# Reading an Antibody Interface on a YCII-Related Domain

## The starting design and how it sits

The target is a YCII-related domain-containing protein from Actinomycetes, and the binder is an antibody Fv, one heavy and one light variable domain. Structures and binding outcomes alike are computed here, not measured, so whether any of these designs really binds is unknown. Residues are numbered sequentially along each chain shown.

Target sequence: MFAQLVIFDGPRSPEFSAAADRAGRGRIMPMLASDPVFGPAHPGSYILQAADGGRAVLILADTEAAITHASKLVTGSELLPDEDPALLTDPDHVVTYEVVYAMSPGFPELGNN

Starting design, heavy and light chains: VH: QVQLQQSDAELVKPGASVKISCKASGYTKKNFLMHWVKQKPEQGLEWIGYIWMGDGDTKYNEKFKGKATLTADKSSSTAYMQLNSLTSEDSAVYFCKMINVSYWGQGTTLTVSS VL: DIVMTQSQKFMSTSLGNRVSVTCKASQNVLNRVAWFQQKPGQSPKTLIYSAKYRHSGVPDRFTGSGSGTDFTLTINNVQSEDLAEYFCQQNFDLSLTFGGGTKLEIK

Predicted complex (target, then binder):
């Protein structure tokens, strides 16, 4: 089990947050969930937002290769018609970890279905 | 506005090497995939490979392994393709292409004269 | 490799007509298909991406449809400037493969 932490440092505008939500909910999450390689290898992800508008994405996957595959799918995917490329920035930090312990009983689903 | 600007046309002799450039401008991200595509006159399009500008990772169409070498300068958002041991079969127009914003470069014509 | 097949190499039509260019994938590629227009001496221009979305500045007489393995580019009210070659492309697996092209001729 591997985890990747993708960080967008604050402060960030509400416009950035809205664009990130549009990309995540409208393009990235559906694409990764339906991908025959990443979908089965992906137990979950968490989208985190700081009070100053900074964001983080925690991506869990069975292998580091699945995380690398997902990163290339996201950067190689076509934008939605209503996405503004000027509002999509590179992350400030990307770090991958091996998961050594899991002590959570499970988190409630936060996204709409 | 995103633009892909390729280097000028090349006229070279058989056996030489050439390096074609493609600079992305007007894009806010430095991490993206740059694809390369070959088109011979009156023929279809062939995918050569990609480079991920983030870490320089590459994938090649098997047909072009050993023929093409993809490199990048992330700081200038410029991708390069080197073609080695040129023959007349390498005479073509070469395009760079981004998928995520659906843009093509203007093309670089390579002529290998015998 | 995913093979993209355009069964018609040539199509001929008259101004104002409707034409459909077809493309078949050798496996399910979801909606990960784009359509390009190429005129002689020019780079390809994106018409349609993700099977159905028009690229910026593309006239609404160009429409894309299909998913999975069967894809169609439809040109309504064909204009003289539509004299070109049309290609499909898949980007399902981070590689690209292209259809062989369909040349549209206008009588």
């Amino acid at each position: 089990m591997f985890a990747q932490l993708v960080i967008f440092d604050g402060p960030r505008s509400p416009e950035f947050s809205a664009a990130a939500d549009r990309a995540g909910r409208g393009r990235i999450m559906p694409m990764l969930a339906s991908d025959p390689v990443f979908g089965p290898a992906h137990p979950g992800s968490y989208i985190l937002q700081a009070a100053d508008g900074g964001r983080a994405v925690l991506i869990l996957a069975d292998t580091e290769a699945a995380i690398t595959h997902a990163s290339k799918l996201v950067t190689g995917s076509e934008l939605l018609p209503d996405e503004d490329p000027a509002l999509l920035t590179d992350p400030d930090h990307v770090v991958t970890y091996e998961v050594v312990y899991a002590m959570s009983p499970g988190f409630p689903e936060l996204g709409n279905n | 506005q995103v633009q892909l600007q390729q280097s000028d046309a090349e006229l070279v002799k058989p056996g030489a090497s050439v390096k074609i450039s493609c600079k992305a401008s007007g894009y806010t991200k430095k991490n993206f995939l740059m694809h390369w595509v070959k088109q011979k006159p009156e023929q279809g399009l062939e995918w050569i490979g990609y480079i991920w500008m983030g870490d320089g990772d590459t994938k090649y169409n098997e047909k072009f392994k050993g023929k093409a070498t993809l490199t990048a300068d992330k700081s200038s958002s410029t991708a390069y393709m080197q073609l080695n041991s040129l023959t007349s079969e390498d005479s073509a127009v070469y395009f760079c292409k981004m998928i995520n914003v659906s843009y093509w470069g203007q093309g670089t014509t390579l002529t290998v004269s015998s | 490799d995913i093979v993209m097949t355009q069964s018609q190499k040539f199509m001929s039509t008259s101004l104002g007509n409707r034409v459909s260019v077809t493309c078949k994938a050798s496996q399910n590629v979801l909606n990960r298909v784009a359509w390009f227009q190429q005129k002689p001496g020019q780079s390809p221009k994106t018409l349609i991406y993700s099977a159905k979305y028009r690229h910026s500045g593309v006239p609404d007489r160009f429409t894309g449809s299909g998913s999975g393995t069967d894809f169609t580019l439809t040109i309504n009210n064909v204009q003289s400037e539509d004299l070109a070659e049309y290609f499909c492309q898949q980007n399902f697996d981070l590689s690209l493969t292209f259809g062989g092209g369909t040349k549209l001729e206008i009588k």

The modelled Fv sits over a target helix that includes Lys72 and over the loops on either side of it. Heavy CDR-H1 reaches the loop around Asp90: Lys29, Lys30 and Asn31 all contact that acid, and Thr28 hydrogen-bonds to the backbone of Pro85 and Leu88. In CDR-H2, Asp57 forms a salt bridge with Lys72, and Trp52 lies against the same lysine. In CDR-H3, Ile99 packs on Gly76 and Glu78, while Asn100 pairs backbone to backbone with Leu79. The light chain covers Glu78 with Tyr49 and Ser50, Pro81 with Tyr53, Pro36 with Phe92, and Lys72 and Leu73 with Leu94.

In each problem, a mutant is compared with the template, the best design so far.

## The light-chain side

Is complex formation with the target favoured or disfavoured by light Tyr49Arg/Ser50Pro? In the template, Tyr49 packs on target Glu78, and Ser50 hydrogen-bonds to the same acid through both its backbone and its side chain.

Disfavoured, by prediction, and the template stays. The mutant is not placed reliably, so its new contacts cannot be read. Proline lacks serine's hydroxyl, which may cost a bond to Glu78, but the two mutations are not separated.

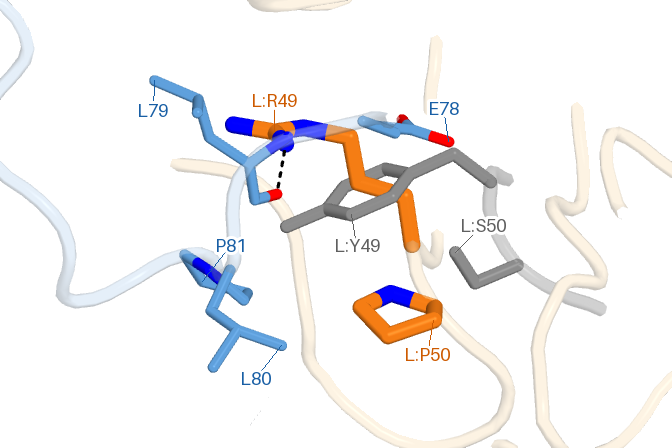
Light Tyr49Arg/Ser50Pro near target Glu78, Leu79, Leu80 and Pro81, with the old side chains in gray, the new ones in orange and the target's residues in blue. These views use one predicted model apiece and draw its polar contacts as dashes; some don't hold up in repeat predictions, and the text doesn't count them.

How would you classify the effect of heavy Tyr50Asp/light Leu94Trp on predicted interface affinity: enhancing, neutral or detrimental? Heavy Tyr50 only grazes target Lys72, whereas light Leu94 packs on Lys72 and Leu73.

Strongly detrimental, according to the model, so the template is kept. Again no dependable arrangement emerges. An aspartate near Lys72 has a suitable charge, so charge gives no ready explanation. Tryptophan's bulk in leucine's place may be the difficulty, though the pair does not prove it.

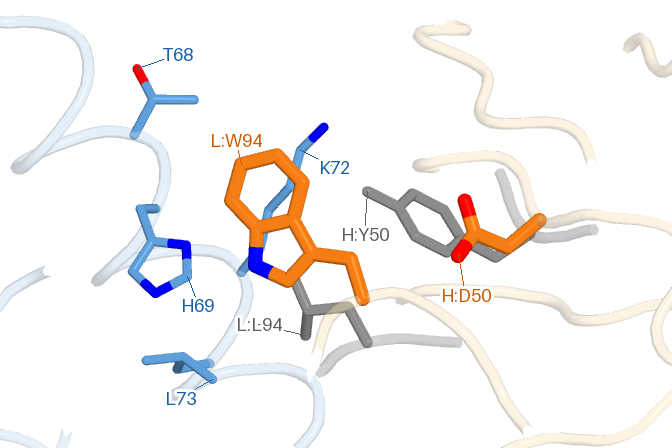
Light Leu94Trp and heavy Tyr50Asp with target Thr68, His69, Lys72 and Leu73.

Is the predicted binding of the binder to the target lower or higher after light Arg32Tyr? Arg32, in CDR-L1, makes only slight contact with target Met31 and Leu73.

Much lower, the prediction says, and the template is unchanged. The model cannot settle the mutant against the target. Tyrosine lacks arginine's positive charge, which may matter, but the template's slight contacts do not explain so large a drop.

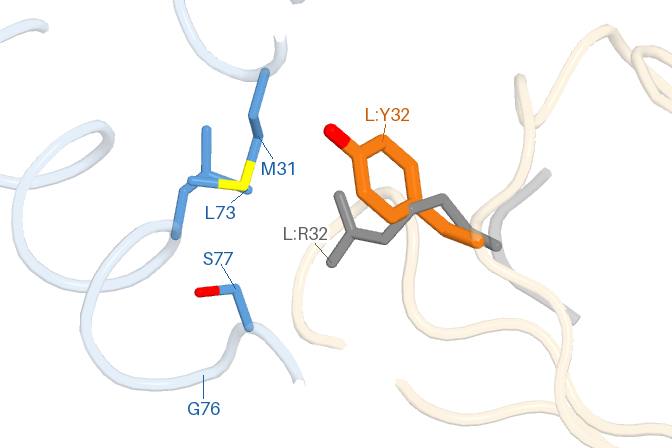
Light Arg32Tyr with target Met31, Leu73, Gly76 and Ser77.

Does light Tyr49Asn reduce the binder's affinity for the target? This returns to Tyr49 alone, with its packing on target Glu78.

No, predicted affinity seems steady, and the template is not replaced. Asn49 still packs on Glu78. The aromatic ring appears dispensable here, perhaps because a smaller polar side chain can rest against the acid too.

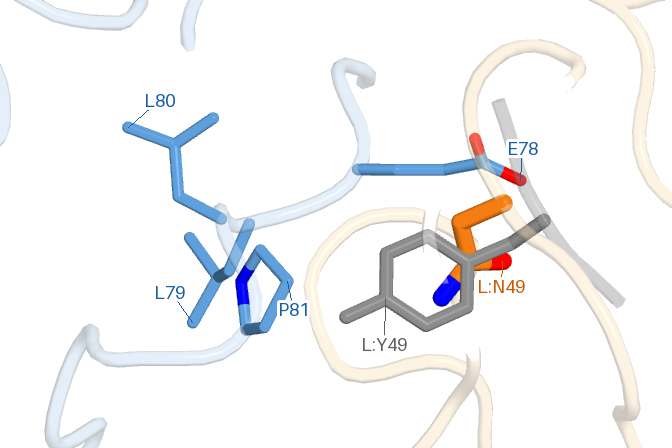
Light Tyr49Asn with target Glu78, Leu79, Leu80 and Pro81.

## CDR-H1, CDR-H2 and the Lys72 helix

How does heavy Asn31Thr affect this binder compared with the template? Asn31 hydrogen-bonds to target Asp90 through both backbone and side chain, and packs on it.

It probably outperforms the reference, by prediction, and becomes the new template. Thr31 keeps a side-chain hydrogen bond to Asp90 and now packs on Thr75. Elsewhere, heavy Trp52 gains a hydrogen bond to Thr75, and light Asn91 gains one to Glu78. Threonine combines a hydroxyl with a methyl group, which may let it serve both neighbours.

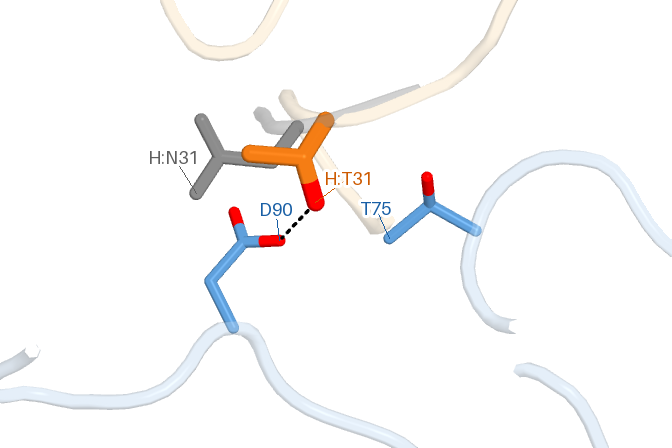
Heavy Asn31Thr with target Thr75 and Asp90.

Is complex formation favoured or disfavoured by heavy Asp57Leu? Asp57 packs on target Lys72 and forms a salt bridge with it.

Strongly disfavoured in the prediction; the template stands. The mutant has no trustworthy placement. Leucine carries no charge and cannot form that salt bridge, which is the likely reason for the loss.

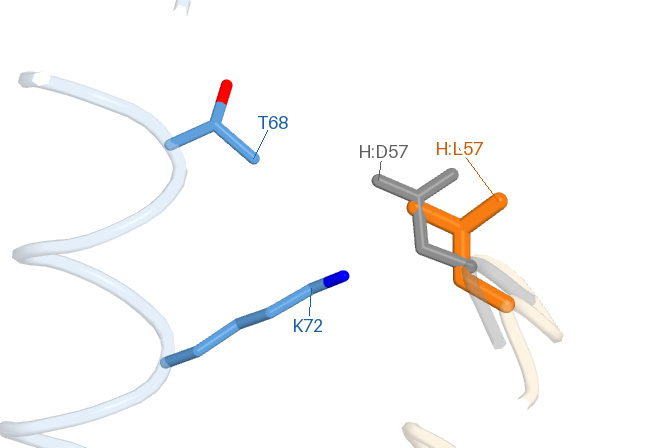
Heavy Asp57Leu with target Thr68 and Lys72.

Is light Leu94Val enhancing, neutral or detrimental to predicted interface affinity? Leu94 packs on target Lys72 and Leu73.

Detrimental, the model suggests, so the template carries on. Val94 still packs on both residues, and light Arg32 gains a side-chain hydrogen bond to the backbone of Met31. Against that, heavy Leu33 loses its packing on Gly76, heavy Trp52 its hydrogen bond to Thr75, and light Asn91 its hydrogen bond to Glu78. Valine is smaller than leucine and may fill the space less well.

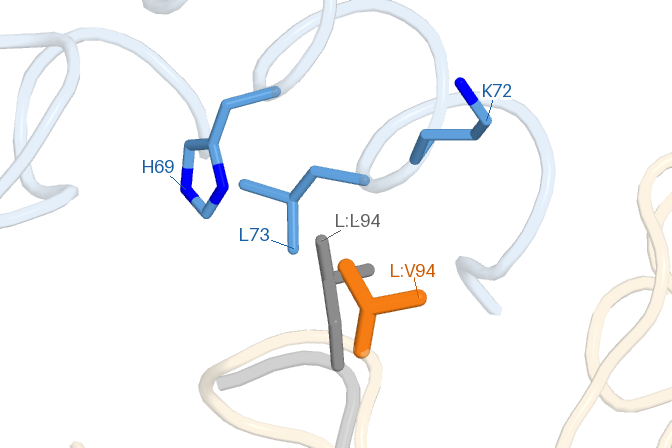
Light Leu94Val with target His69, Lys72 and Leu73.

Is predicted binding lower or higher after heavy Thr28Leu/Leu33Phe? The side chain of Thr28 hydrogen-bonds to the backbone of target Pro85 and packs on Ala86; Leu33 packs on Gly76.

Lower, by prediction, and the template holds its place. Leu28 packs on Phe16 and Ala86, while Phe33 spreads over Lys72, Thr75 and Gly76. Heavy Lys29 gains a salt bridge with Asp90, and heavy Val101 packs on Leu79. Heavy Trp52 now packs on Thr75 but loses its hydrogen bond there, and light Leu94 no longer packs on Leu73. Leucine cannot replace threonine's hydrogen bond, a possible cost, but neither mutation can be blamed separately.

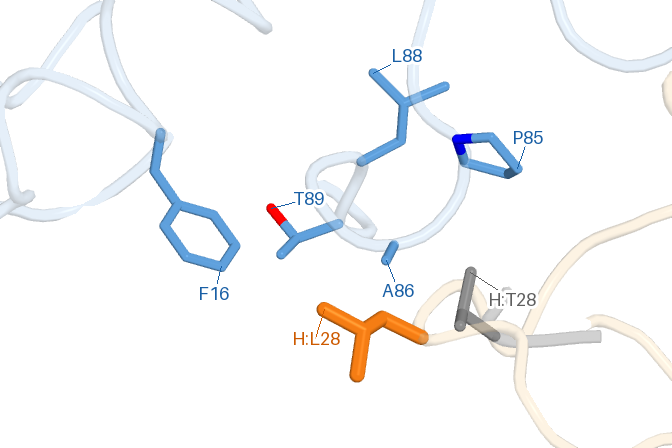
Heavy Thr28Leu with target Phe16, Pro85, Ala86, Leu88 and Thr89.

## The tip of CDR-H3

Does heavy Asn100Gln reduce the binder's affinity for the target? Asn100 contributes a backbone-to-backbone hydrogen bond with target Leu79.

No, predicted affinity seems to increase, and this mutant becomes the template. Gln100 keeps the bond with Leu79, and its side chain adds hydrogen bonds to the backbone of Val74 and Ser77 while packing on Thr75, Ser77 and Leu79. Glutamine has the same amide as asparagine on a longer side chain, so extra reach is the likely advantage.

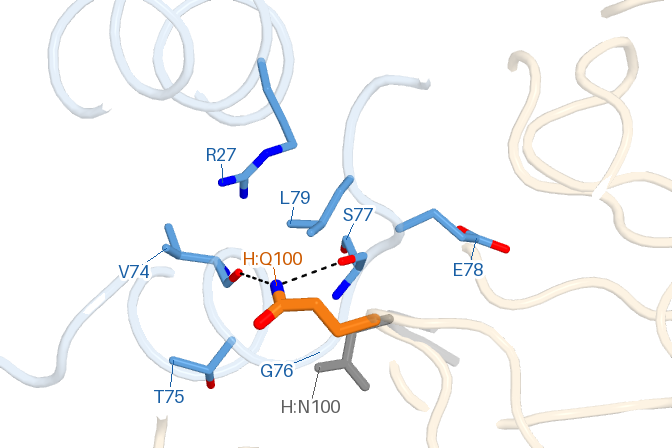
Heavy Asn100Gln with target Arg27, Val74, Thr75, Gly76, Ser77, Glu78 and Leu79.

How does heavy Tyr27Gly/Leu33Lys compare with the template? Tyr27 packs on target Pro85, and Leu33 packs on Lys72 and Gly76.

It probably underperforms the reference by a wide margin, on the model's evidence, and is not carried forward. No reliable interface can be described. Glycine removes the aromatic side chain, and Lys33 would bring a positive charge towards Lys72. Either could hurt; the pair leaves their shares unknown.

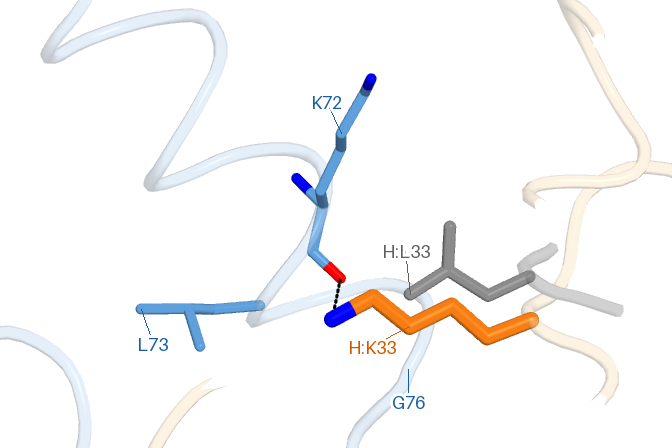
Heavy Leu33Lys with target Lys72, Leu73 and Gly76.

Is complex formation favoured or disfavoured by heavy Thr31Asn/Gln100Arg? Thr31 now hydrogen-bonds to target Asp90 through backbone and side chain and packs on it. Gln100 has the contacts just described with Val74, Thr75, Ser77 and Leu79.

Strongly disfavoured, the prediction indicates, and the template remains. Asn31 makes only slight contact with Thr75 and Asp90. Arg100 retains its side-chain hydrogen bonds to the backbone of Val74 and Ser77 and packs on Thr75 and Leu79, but loses the backbone pairing with Leu79. Heavy Lys29 gains packing on Asp90, while heavy Thr28 loses its contacts with Pro85, Ala86 and Leu88. Arg100 also lies near target Arg27, and that like charge may contribute, though the mutations are not separated.

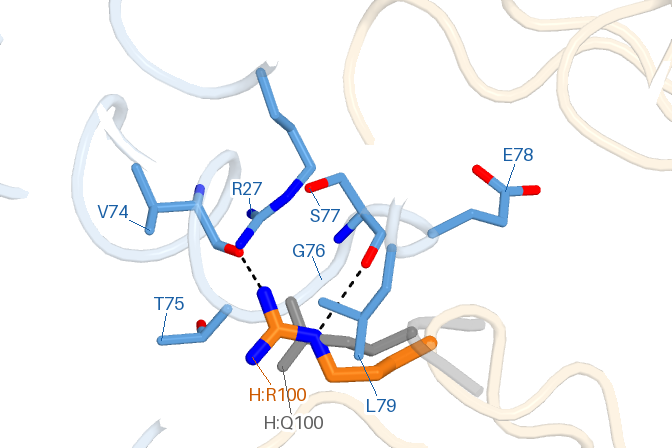
Heavy Gln100Arg with target Arg27, Val74, Thr75, Gly76, Ser77, Glu78 and Leu79.

## CDR-H1 against the Asp90 loop, and its surroundings

Is heavy Thr31Val/Gly54Leu enhancing, neutral or detrimental to predicted affinity? Thr31 has its two hydrogen bonds to and packing on target Asp90; Gly54, in CDR-H2, has no lasting contact with the target.

Enhancing, in the model's estimate, and the mutant is the new template. Val31 packs on Thr75 and Asp90 and keeps the backbone hydrogen bond to Asp90, giving up only the side-chain one. Leu54 still finds no lasting contact, and heavy Lys29 gains packing on Asp90. Valine's apolar surface may suit this spot, but Leu54's part in the gain remains unresolved.

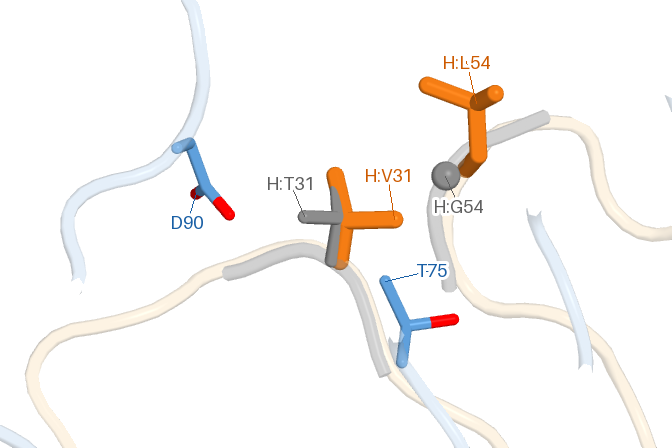
Heavy Thr31Val/Gly54Leu with target Thr75 and Asp90.

Is predicted binding lower or higher after heavy Val31Trp/Phe32Tyr? Val31 packs on target Thr75 and Asp90 and has a backbone hydrogen bond to Asp90; Phe32 merely grazes Thr75.

Higher, by prediction, so this mutant becomes the template. Trp31 packs across Ser71, Asp90, Pro91 and Val94, while Tyr32 still only grazes Thr75. The side chain of heavy Lys29 gains a hydrogen bond to the backbone of Leu88 but loses its packing there; heavy Trp52 gains packing on Thr75. Heavy Thr28 loses its contacts with Pro85 and Ala86. Tryptophan's large aromatic surface probably helps it cover more of the target, although the gain belongs to the pair.

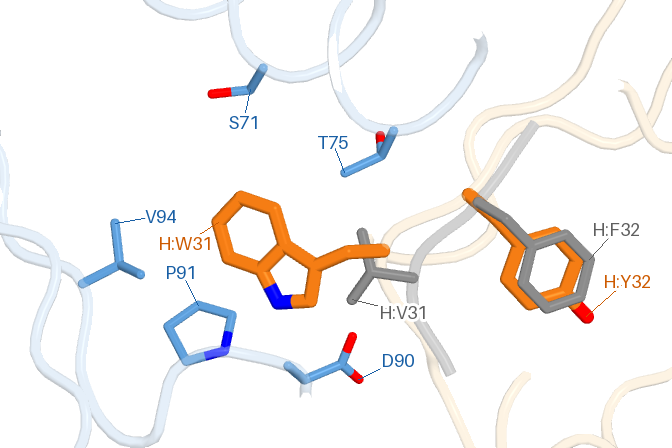
Heavy Val31Trp/Phe32Tyr with target Ser71, Thr75, Asp90, Pro91 and Val94.

Does heavy Asp57Lys/light Tyr49Ile reduce the binder's affinity for the target? Asp57 forms its salt bridge with target Lys72, and Tyr49 packs on Glu78.

Yes, predicted affinity seems to decrease, and the template is retained. Lys57 has no lasting target contact; Ile49 still packs on Glu78. Heavy Leu33 and Tyr50 lose packing on Lys72, and heavy Trp52 loses it on Ser71. There are gains too: heavy Gln100 pairs backbone to backbone with Leu79, heavy Val101 packs on Pro85, and light Arg32 forms a salt bridge with Asp35. Replacing an acid with a base opposite Lys72 is a plausible cause, though Ile49 may share in it.

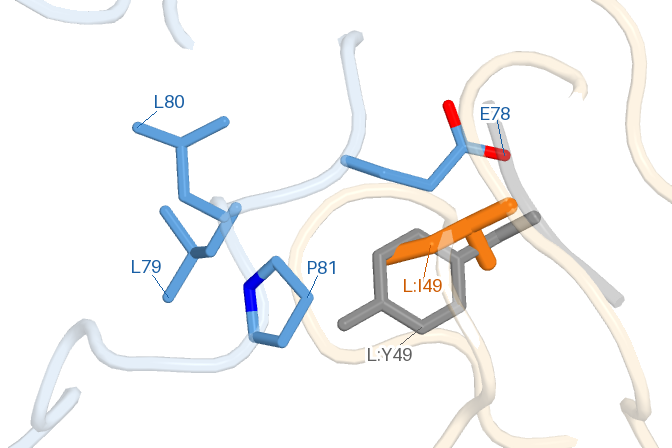
Light Tyr49Ile with target Glu78, Leu79, Leu80 and Pro81.

How does heavy Lys30Arg affect the binder compared with the template? Lys30 contacts target Asp90 through a backbone hydrogen bond.

It probably matches the reference, by prediction, and the template does not change. Arg30 makes the same backbone hydrogen bond. Since the side chain is not the part making it, and the positive charge is kept, little change is reasonable.

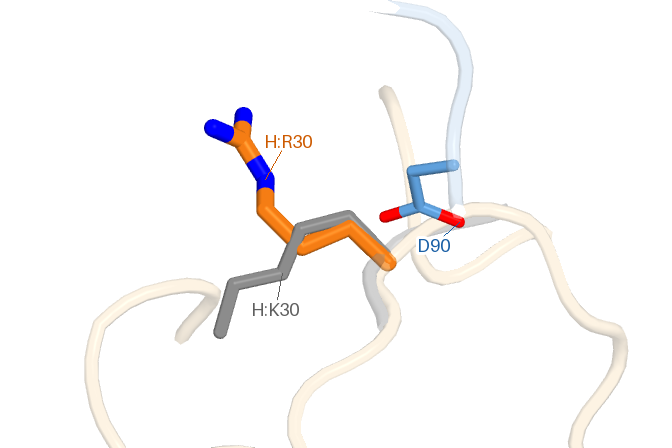
Heavy Lys30Arg with target Asp90.

Is complex formation favoured or disfavoured by heavy Tyr32His/light Ala34Thr? Tyr32 grazes target Thr75, and Ala34 lightly touches Glu78.

Disfavoured, the model predicts, and the template is kept. His32 still grazes Thr75, Thr34 gains a hydrogen bond to Glu78, and heavy Trp31 gains a backbone hydrogen bond to Asp90. These contacts do not explain the fall, nor show which mutation causes it.

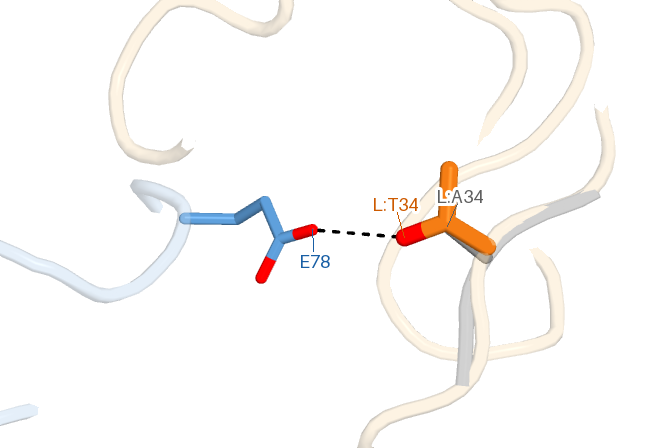
Light Ala34Thr with target Glu78.

## What this target wants from a binder

The best design overall is the last template, which carries heavy Asn31Trp/Phe32Tyr/Gly54Leu/Asn100Gln relative to the start. Its predicted binding is far stronger than the starting design's.

Final design, heavy and light chains: VH: QVQLQQSDAELVKPGASVKISCKASGYTKKWYLMHWVKQKPEQGLEWIGYIWMLDGDTKYNEKFKGKATLTADKSSSTAYMQLNSLTSEDSAVYFCKMIQVSYWGQGTTLTVSS VL: DIVMTQSQKFMSTSLGNRVSVTCKASQNVLNRVAWFQQKPGQSPKTLIYSAKYRHSGVPDRFTGSGSGTDFTLTINNVQSEDLAEYFCQQNFDLSLTFGGGTKLEIK

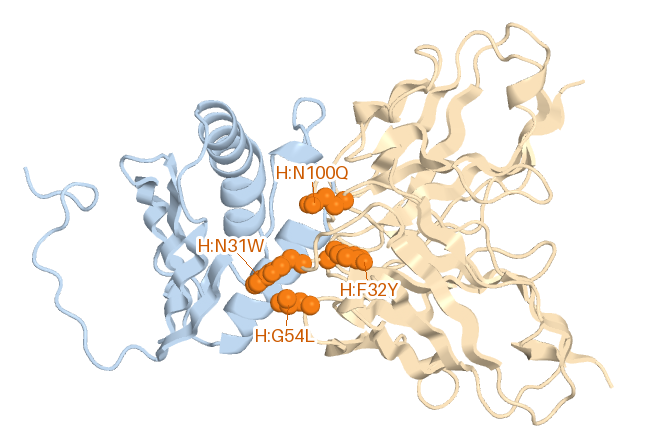
The whole final complex, with the target in pale blue, the binder in pale orange and the side chains that differ from the start as orange spheres.

The predictions favour an acid at heavy 57, facing target Lys72: leucine alone is much worse, and lysine is worse in a pair. At heavy 100 they favour glutamine, whose side chain reaches the backbone of Val74 and Ser77; arginine there appears only in a much weaker pair.

At heavy 31, threonine improves on asparagine by itself. Valine and then tryptophan accompany further gains, each with a partner mutation, so a broad apolar or aromatic side chain beside Asp90, Pro91 and Val94 looks promising rather than proven.

On the light chain, the predictions favour leucine at 94, against Lys72 and Leu73, since valine alone is worse, and arginine at 32, since tyrosine alone is much worse. Position 49 is more forgiving: asparagine matches tyrosine. Heavy 30 likewise accepts arginine for lysine.

What to avoid is a new positive charge facing Lys72 or Arg27, though every such case came in a pair. Changes at heavy 27, 28 and 33 and at light 34 and 50 were also seen only in weaker pairs, so keeping the original residues there is the cautious choice, not a settled rule.